# A nanobody against an iron-sulfur cluster assembly protein

How do you grip a surface where oily side chains, backbone groups and charges of both signs lie side by side? Covering the oily parts releases water, but every polar group buried along with them needs a new partner. That is the problem posed by our target, an iron-sulfur cluster assembly accessory protein from a Gammaproteobacteria bacterium. Every structure and binding outcome here is computed, not measured.

The target: MSSSSQPITLTESAARQVAESAAQADIKDTALRFAVEKLDSGQFRYAMGFDDVNNESDLRYQSQGIDIVVAPDSIDLLDGTVMDYVELDNGEKQFVFLNPNDPNYSPASSS

The starting nanobody: DVQLVESGGGLVQPGGSLRLSCAASGRTGIFIGDGWFRQAPGKAREFVVAINLLGFTIDAVSLEGRFTISRDNAKNTVYLQINSLRPEDTAVYYCASSVRRRVLYGEDAEDYDYWGQGTLVTVSS

Here is the predicted structure of the unmutated complex.
């Protein structure tokens, strides 16, 4: 049963990192915006960042205590996505999008 | 005051690679966002690539992924890796930073508070 009320959610690890980054930068009253577009190639191009723009048509909710904003055009493309914050093999950490709608998504074995 | 100084520009052959550096001084705290722009002779300045506070990156689609930004917070330095250089990549490359404001990751130059002086990259024809 798919719901568009919260198309993207955060893991605890992702939310912790977002909160730490916001606190270090003294960012207040700002949501984390997600957007995605489908390129002509069929590839998904993600965008993520803090955002203080108030568009009334945007979907707003919380995940793991983080205020989330998603523009209407991105809701279907993001539906069912989990953003995680993981350590790569080289020791670097990064955010990853686990999005079942993305044709290039391969959970657990992607290269 | 925040100062940004680009380095690493120069003359390169087509197909080559180049790494530019942007050293920041006078900055306290963590960068909100950093980006690279370029301006070819007689053209408007254009967006190349950016990295935001969260480490998320975005690049100009027209550049076909040949430009990669990275950041070393310990050295207060941002890098631009340019691969598969073409004569049309000849331009002055500028780094830019936003340090105190809420920032969308940004293809828009107006989102940046500080700018470097630029470093010239010339790709021989």
């Amino acid at each position: 049963m798919s719901s568009s009320s919260q198309p993207i959610t955060l893991t605890e690890s992702a939310a912790r990192q977002v909160a730490e980054s916001a606190a270090q930068a003294d960012i207040k009253d700002t949501a984390l915006r997600f957007a995605v577009e489908k390129l002509d190639s069929g590839q998904f191009r993600y965008a993520m960042g803090f955002d203080d723009v108030n568009n009334e048509s945007d979907l707003r909710y919380q995940s793991q205590g983080i205020d989330i904003v998603v523009a209407p055009d991105s809701i279907d493309l993001l539906d069912g996505t989990v953003m995680d914050y993981v350590e790569l093999d080289n020791g670097e950490k990064q955010f990853v999008f686990l999005n079942p709608n993305d044709p290039n998504y391969s959970p657990a074995s992607s290269s | 005051d925040v100062q940004l100084v680009e380095s690493g520009g120069g003359l390169v052959q087509p197909g080559g690679s180049l790494r530019l550096s942007c050293a920041a001084s006078g900055r306290t705290g963590i960068f909100i966002g950093d980006g690279w722009f370029r301006q070819a002779p007689g053209k408007a300045r254009e967006f190349v690539v950016a990295i935001n506070l969260l480490g998320f990156t975005i690049d100009a689609v027209s550049l076909e992924g040949r430009f990669t930004i990275s950041r070393d917070n310990a050295k207060n330095t941002v890098y631009l890796q340019i691969n598969s250089l073409r004569p049309e990549d000849t331009a002055v490359y500028y780094c830019a930073s936003s340090v105190r404001r809420r920032v969308l990751y940004g293809e828009d130059a107006e989102d940046y508070d500080y700018w470097g002086q630029g470093t010239l990259v010339t790709v021989s024809s």

Numbering runs sequentially along each chain rather than by an antibody scheme. A script chooses the mutations, always in the binder, and makes each variant from the running best.

## CDR2 and its neighbors

We begin with N52S, F56G, R102L and Y105L. In the binder's CDR2, N52 hydrogen-bonds to the backbone of target M48, and F56 lies against target Y46, A47, M48 and F97. In its CDR3, R102 touches target D52 and Y105 touches target A47. These mutations are predicted to render the binder far less sticky toward the target. No reliable pose emerges. Losing the F56 ring is a plausible cause, though it is not isolated.

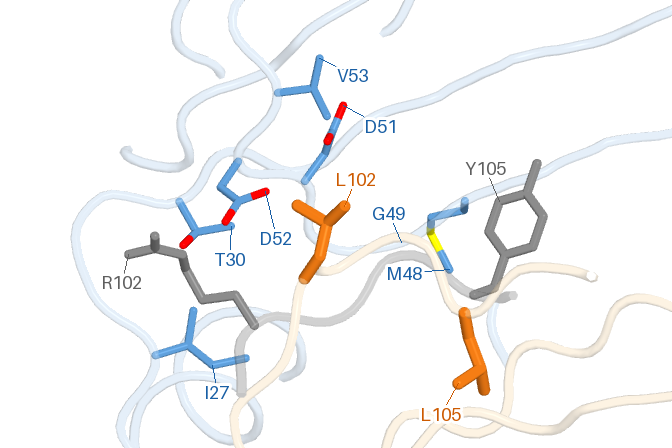
R102L and Y105L laid onto the earlier pose near target M48, D51 and D52, with old side chains gray, new ones orange and target residues blue. These views use one predicted model apiece and draw its polar contacts as dashes; the text counts only contacts that most of the models share.

Next come I30N, L53N and I58E. Binder L53 rests on target A25, in a helix, and F50, in a strand. Binder I58 lies against target R45, and I30, in CDR1, grazes target Q24. Should these mutations be made, recognition is expected to deteriorate. The new N53 loses target F50, E58 only brushes target R45, and N30 has no lasting contact. Polar side chains probably replace this nonpolar packing poorly.

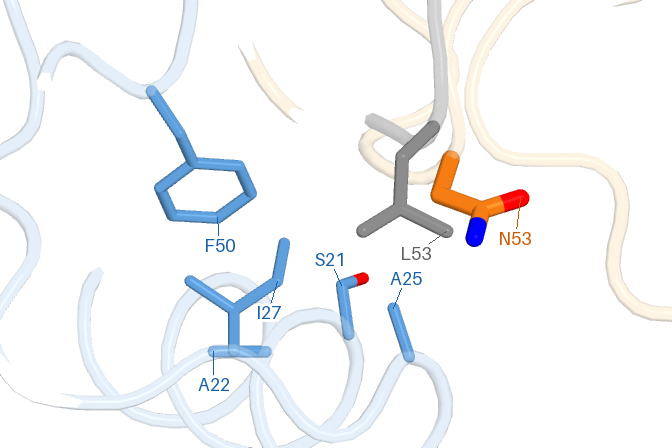
L53N beside target S21, A25 and F50.

Now take L53K and D59A, changing that same leucine and an aspartate whose backbone hydrogen-bonds to target R45. Carrying these, the binder is predicted to bind worse than the running best. The lysine keeps target A25 but loses F50, and the alanine loses the hydrogen bond. Since alanine has the same backbone groups, this suggests a local shift.

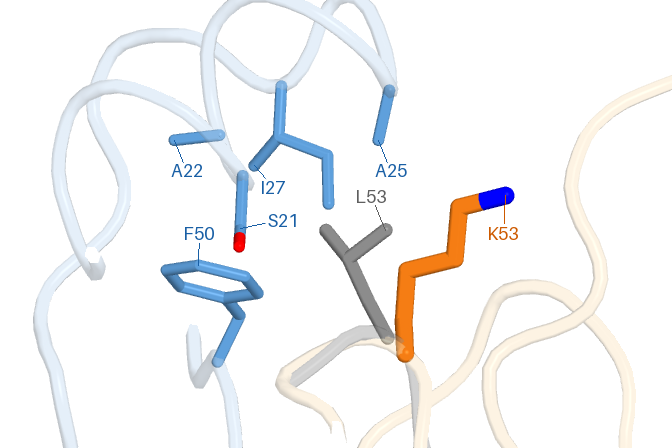
L53K beside target A25, I27 and F50.

## CDR3 and the surface around target F50

Consider I32L, R101K, V103T and L104I. Binder I32, V103 and L104 only graze target I27, F50 and D51, respectively, and binder R101 has no regular partner. In the prediction, this variant should bind more avidly than the running best, so all four mutations carry forward.

Binder T103 now pairs backbone to backbone with target F50 and also hydrogen-bonds to that backbone through its side chain, which valine cannot do. Binder I104 settles against target R33, F34, A47, M48, G49 and D51, while the new L32 and K101 touch only lightly. A better-seated CDR3 is the likely explanation, although no single mutation can claim it.

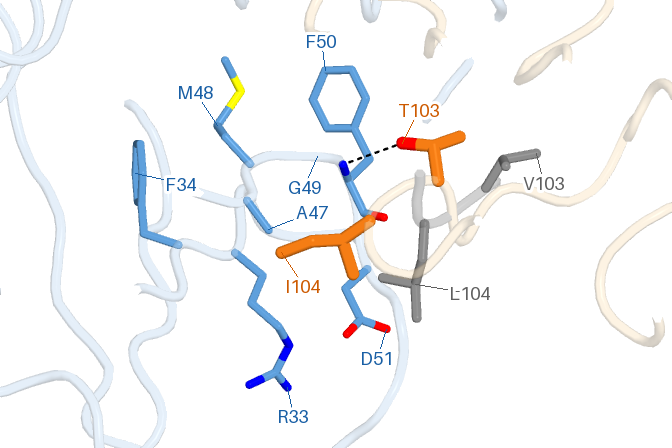
L104I and V103T against target R33, G49, F50 and D51.

On this background come L54I, R102K and Y105I. Binder L54 sits among target V18, M48, F50 and F95, binder R102 forms a salt bridge with target D51, and binder Y105 touches target R33. The mutations render the modelled binder less sticky. The new I54 keeps the leucine's partners, but K102 loses the salt bridge, I105 disengages, and binder T103 loses its hydrogen bonds. The damage therefore seems to lie mainly in CDR3.

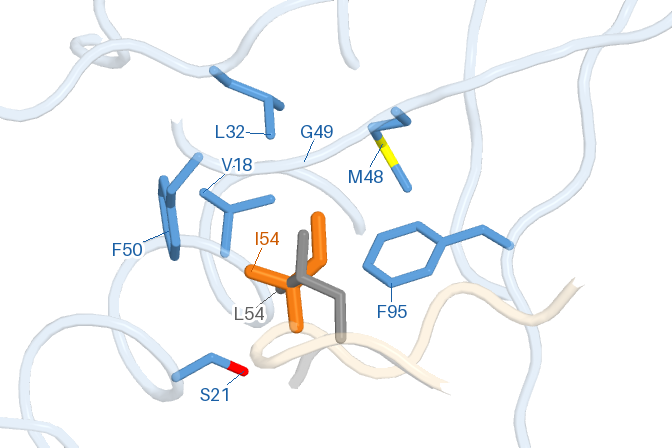
L54I among target V18, M48, F50 and F95.

What about L53F and E107W? The leucine touches target S21, A25 and F50, and the glutamate makes a salt bridge with target R45. Should both be replaced, predicted recognition deteriorates. The phenylalanine finds target S21, I27 and F50, and the tryptophan finds target R45 and A47. But the salt bridges from binder 102 and 107 go, as do hydrogen bonds from binder D59 and T103. Extra bulk apparently does not repay those losses.

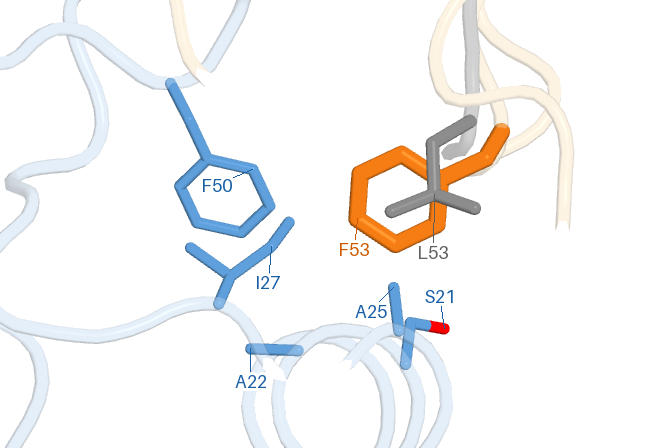
L53F beside target S21, I27 and F50.

We turn to F56L, T103D and I104V. These change the ring on target Y46 through M48, the threonine bonded to target F50, and the isoleucine spanning target R33 and G49. Carrying them, the binder is computed to bind far worse than the running best. The new L56 loses target Y46, D103 rests on target G49 without the hydrogen bonds, and V104 falls out of steady contact. A charged aspartate cannot donate a side-chain hydrogen bond as threonine does, which may help unseat the loop.

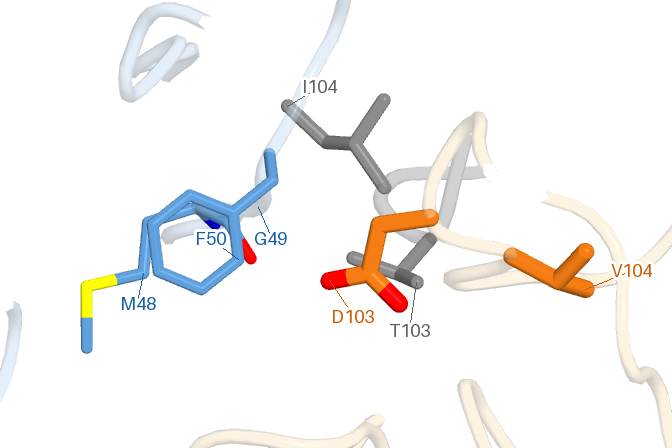
I104V and T103D near target M48, G49 and F50, with the old binder laid onto the new pose.

Next are I30W, L53Q and Y105R. Binder I30 and L53 both touch target A25, and binder Y105 touches target R33. This variant is expected to bind less avidly than the running best. The tryptophan finds no stable partner, the glutamine keeps only target F50, and the arginine lands near target R45. Repulsion may disturb CDR3, where R102 loses its salt bridge and T103 its backbone pairing.

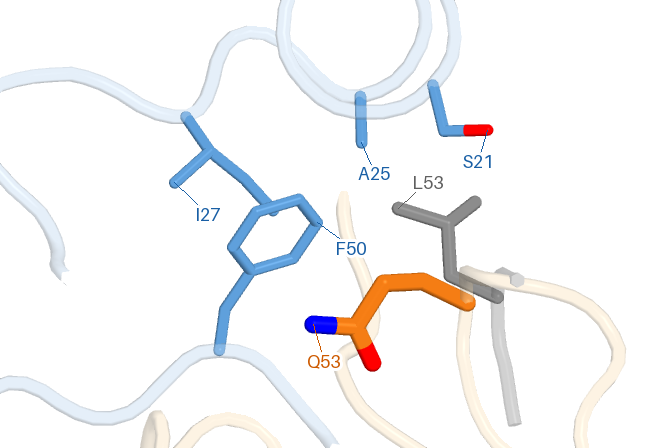
L53Q beside target S21, A25 and F50.

## From target R45 to the helix

Now we have D34S and I58R. Binder D34, in CDR1, has no consistent target contact, and binder I58 just brushes target R45 and Y46. The pair is predicted to render the binder stickier, and both mutations are kept.

The new R58 sits near the like charge of target R45, yet it hydrogen-bonds to the backbone of target Y46 and lies against A47. Binder Y105 also gains target A47. These gains plausibly outweigh the repulsion. The serine remains out of contact, but could contribute indirectly.

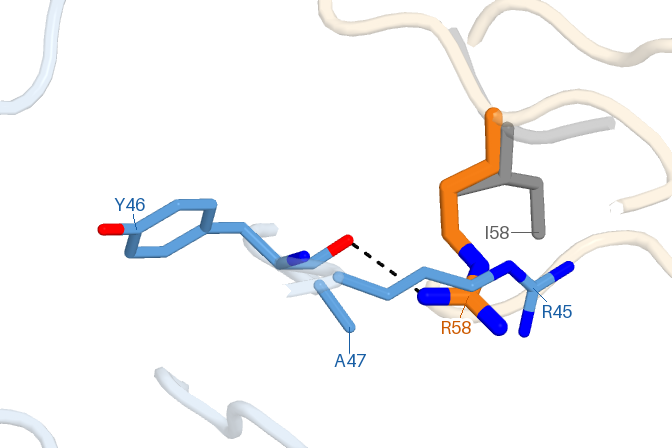
I58R alongside target R45, Y46 and A47.

Take L53V, D108R and A109P. The leucine rests on target A25 and F50, while the two CDR3 residues make no sustained contact. Should these mutations be made, modelled recognition deteriorates. The valine keeps only target F50, and binder 108 and 109 stay uninvolved. Binder K101 gains a hydrogen bond to the backbone of target D26, but binder R58 loses its hold on target Y46 and A47, perhaps through an indirect effect on loop shape.

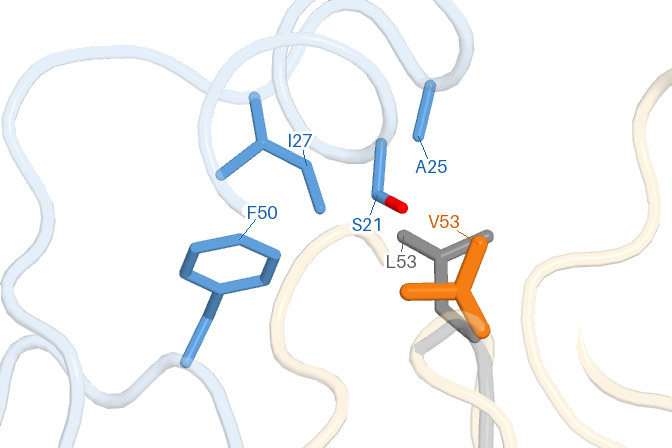
L53V near target A25, I27 and F50.

Consider L53F, L54S, Y105R and E107N. Both leucines touch target F50, the tyrosine covers target A35 and A47, and the glutamate pairs with target R45. In the computation, the mutations render the binder far less sticky. There is no trustworthy pose to inspect, but putting serine into a hydrophobic cluster while removing a salt bridge is probably costly.

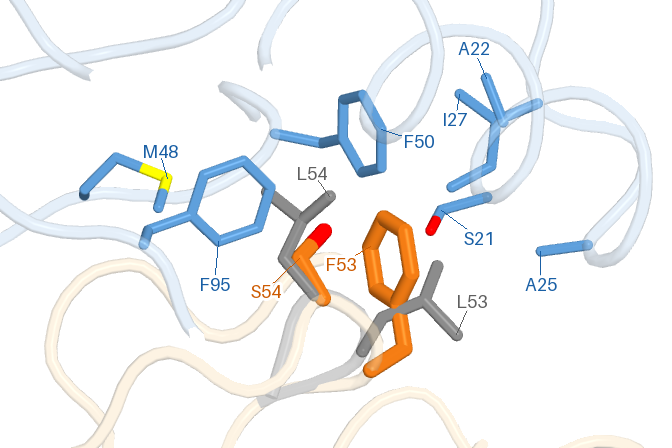
L53F and L54S laid onto the earlier pose near target A25, M48, F50 and F95.

## The loops around target A47 to D51

Here are L53I, F56R, K101Y and I104L. Binder L53 and F56 hold their hydrophobic contacts, including target F50 and F97, respectively. Binder K101 grazes target D52, and binder I104 lies across target R33 and M48 through D51. Carrying these mutations, the binder is predicted to bind far worse than the running best. Its placement becomes uncertain. I suspect the charge introduced at binder 56, though the other changes may matter too.

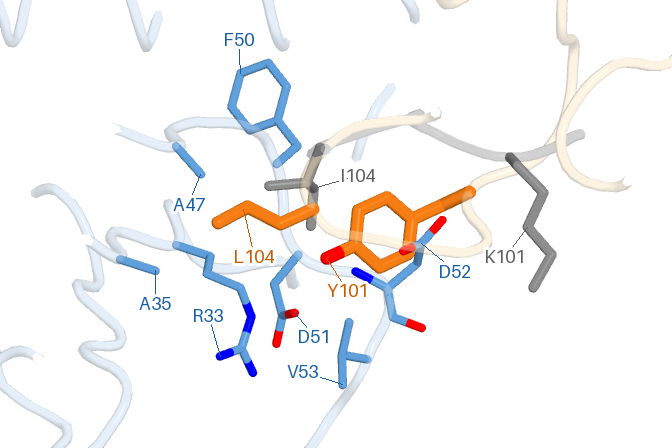
I104L and K101Y laid onto the earlier pose near target R33, F50 and D52.

Next come N52Y, R102H and I104F. Alongside that same isoleucine, these replace the asparagine bonded to target M48 and an arginine engaging target T30, F50, D51 and D52. By prediction, this variant should bind far less avidly than the running best. The phenylalanine still packs broadly, but the tyrosine has no steady partner and the histidine only skims target F50 and D51. Binder R58 also lets go of target Y46. Lost hydrogen bonds likely contribute.

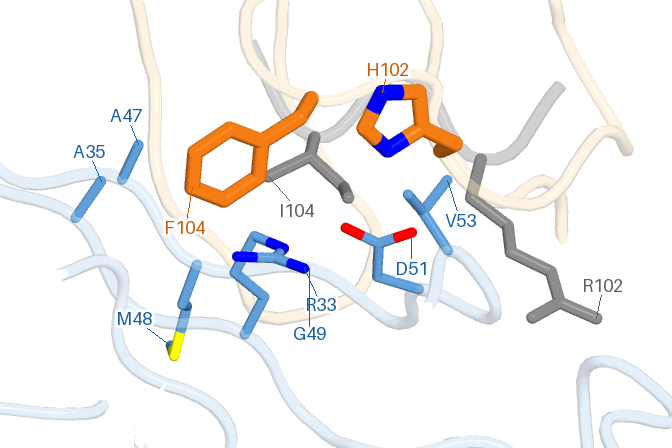
I104F and R102H near target R33, A47, G49 and D51.

Now try L53T, R58E, I104K and E107N. In that order, the old residues' partners include target F50, Y46, G49 and R45. Should these mutations be made, recognition is expected to deteriorate sharply. The threonine and glutamate make only glancing contacts, the lysine packs only against target A35, and the salt bridge to target R45 disappears. Glutamate at binder 58 might look like a natural partner for that arginine, but no bridge forms. Several anchors seem to fail together.

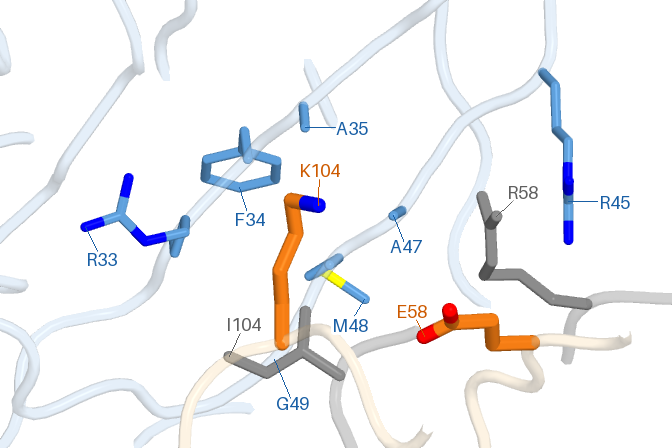
I104K and R58E near target R33, A35, R45 and A47.

We move to N52Y, L53I and I104N, at residues whose partners include target M48, A25 and G49, respectively. Carrying them, the modelled binder binds far worse than the running best. The pose shifts. The new I53 touches target S21 and F50, but the tyrosine merely brushes target M48 and the asparagine target A47. Swapping a small hydrogen-bonding group for a bulky ring, and a hydrophobic group for an amide, probably spoils the fit along the strand.

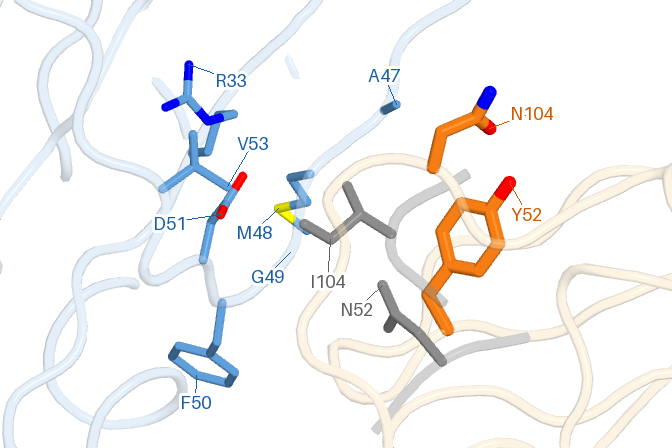
I104N and N52Y near target R33, A47, M48 and F50.

Consider L53V, G106I and A109P. The leucine touches target A25 and F50, and neither CDR3 residue has a regular partner. This variant is predicted to bind more avidly than the running best, and all three mutations are kept. The valine holds target F50, while binder 106 and 109 stay out of contact. Binder L32 gains target A25, and binder K101 gains target I27 and a hydrogen bond to the backbone of target D26.

We saw L53V and A109P lose when combined with D108R. The difference thus lies in adding G106I, keeping binder D108, or both. Direct contacts do not explain it.

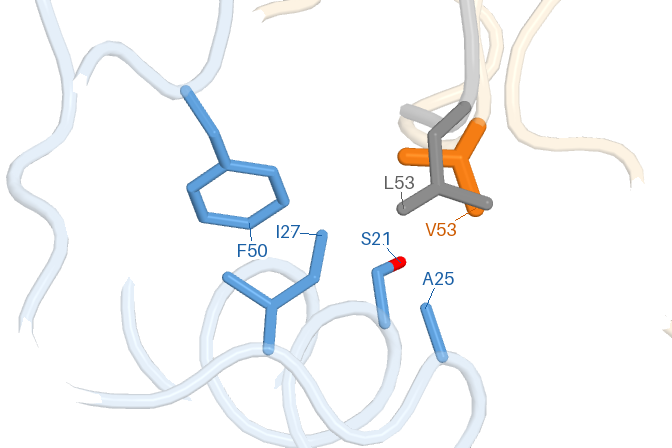
L53V beside target S21, A25, I27 and F50.

## The whole interface

That variant is the overall best, predicted to bind far better than the start, with a confidently modelled interface. It carries I32L, D34S, L53V, I58R, R101K, V103T, L104I, G106I and A109P.

Its sequence: DVQLVESGGGLVQPGGSLRLSCAASGRTGIFLGSGWFRQAPGKAREFVVAINVLGFTRDAVSLEGRFTISRDNAKNTVYLQINSLRPEDTAVYYCASSVRKRTIYIEDPEDYDYWGQGTLVTVSS

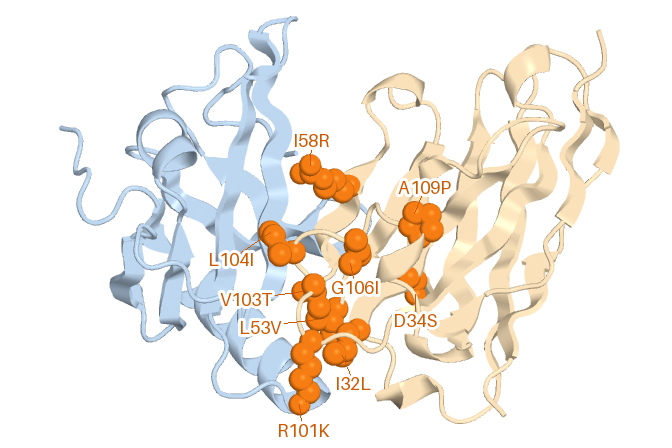
The final complex, with the target pale blue, the binder pale orange and side chains that differ from the start as orange spheres.

So what does this target want? The mutations come in groups, so the preferences at single positions are inferences. The predictions favor a binder that hydrogen-bonds along the target's strand backbone: arginine at binder 58 to target Y46, asparagine at 52 to target M48, and threonine at 103 to target F50.

Around those bonds they favor hydrophobic packing, with binder L54 among target V18, M48, F50 and F95, binder F56 against target Y46 and F97, and binder I104 across target R33 and G49. Leucine or, in a suitable background, valine serves at binder 53, and tyrosine at binder 105 covers target A47. Salt bridges complete the interface, from binder R58, R102 and E107 to target E37, D51 and R45, respectively.

The predictions disfavor variants that remove the ring at binder 56, put polar side chains at 53, 54 or 104, place aromatic bulk at 52 or 53, or give up the binder's R102 or E107. Even close relatives of isoleucine at binder 104 appear only in poorer designs, so shape probably matters there as well as oiliness.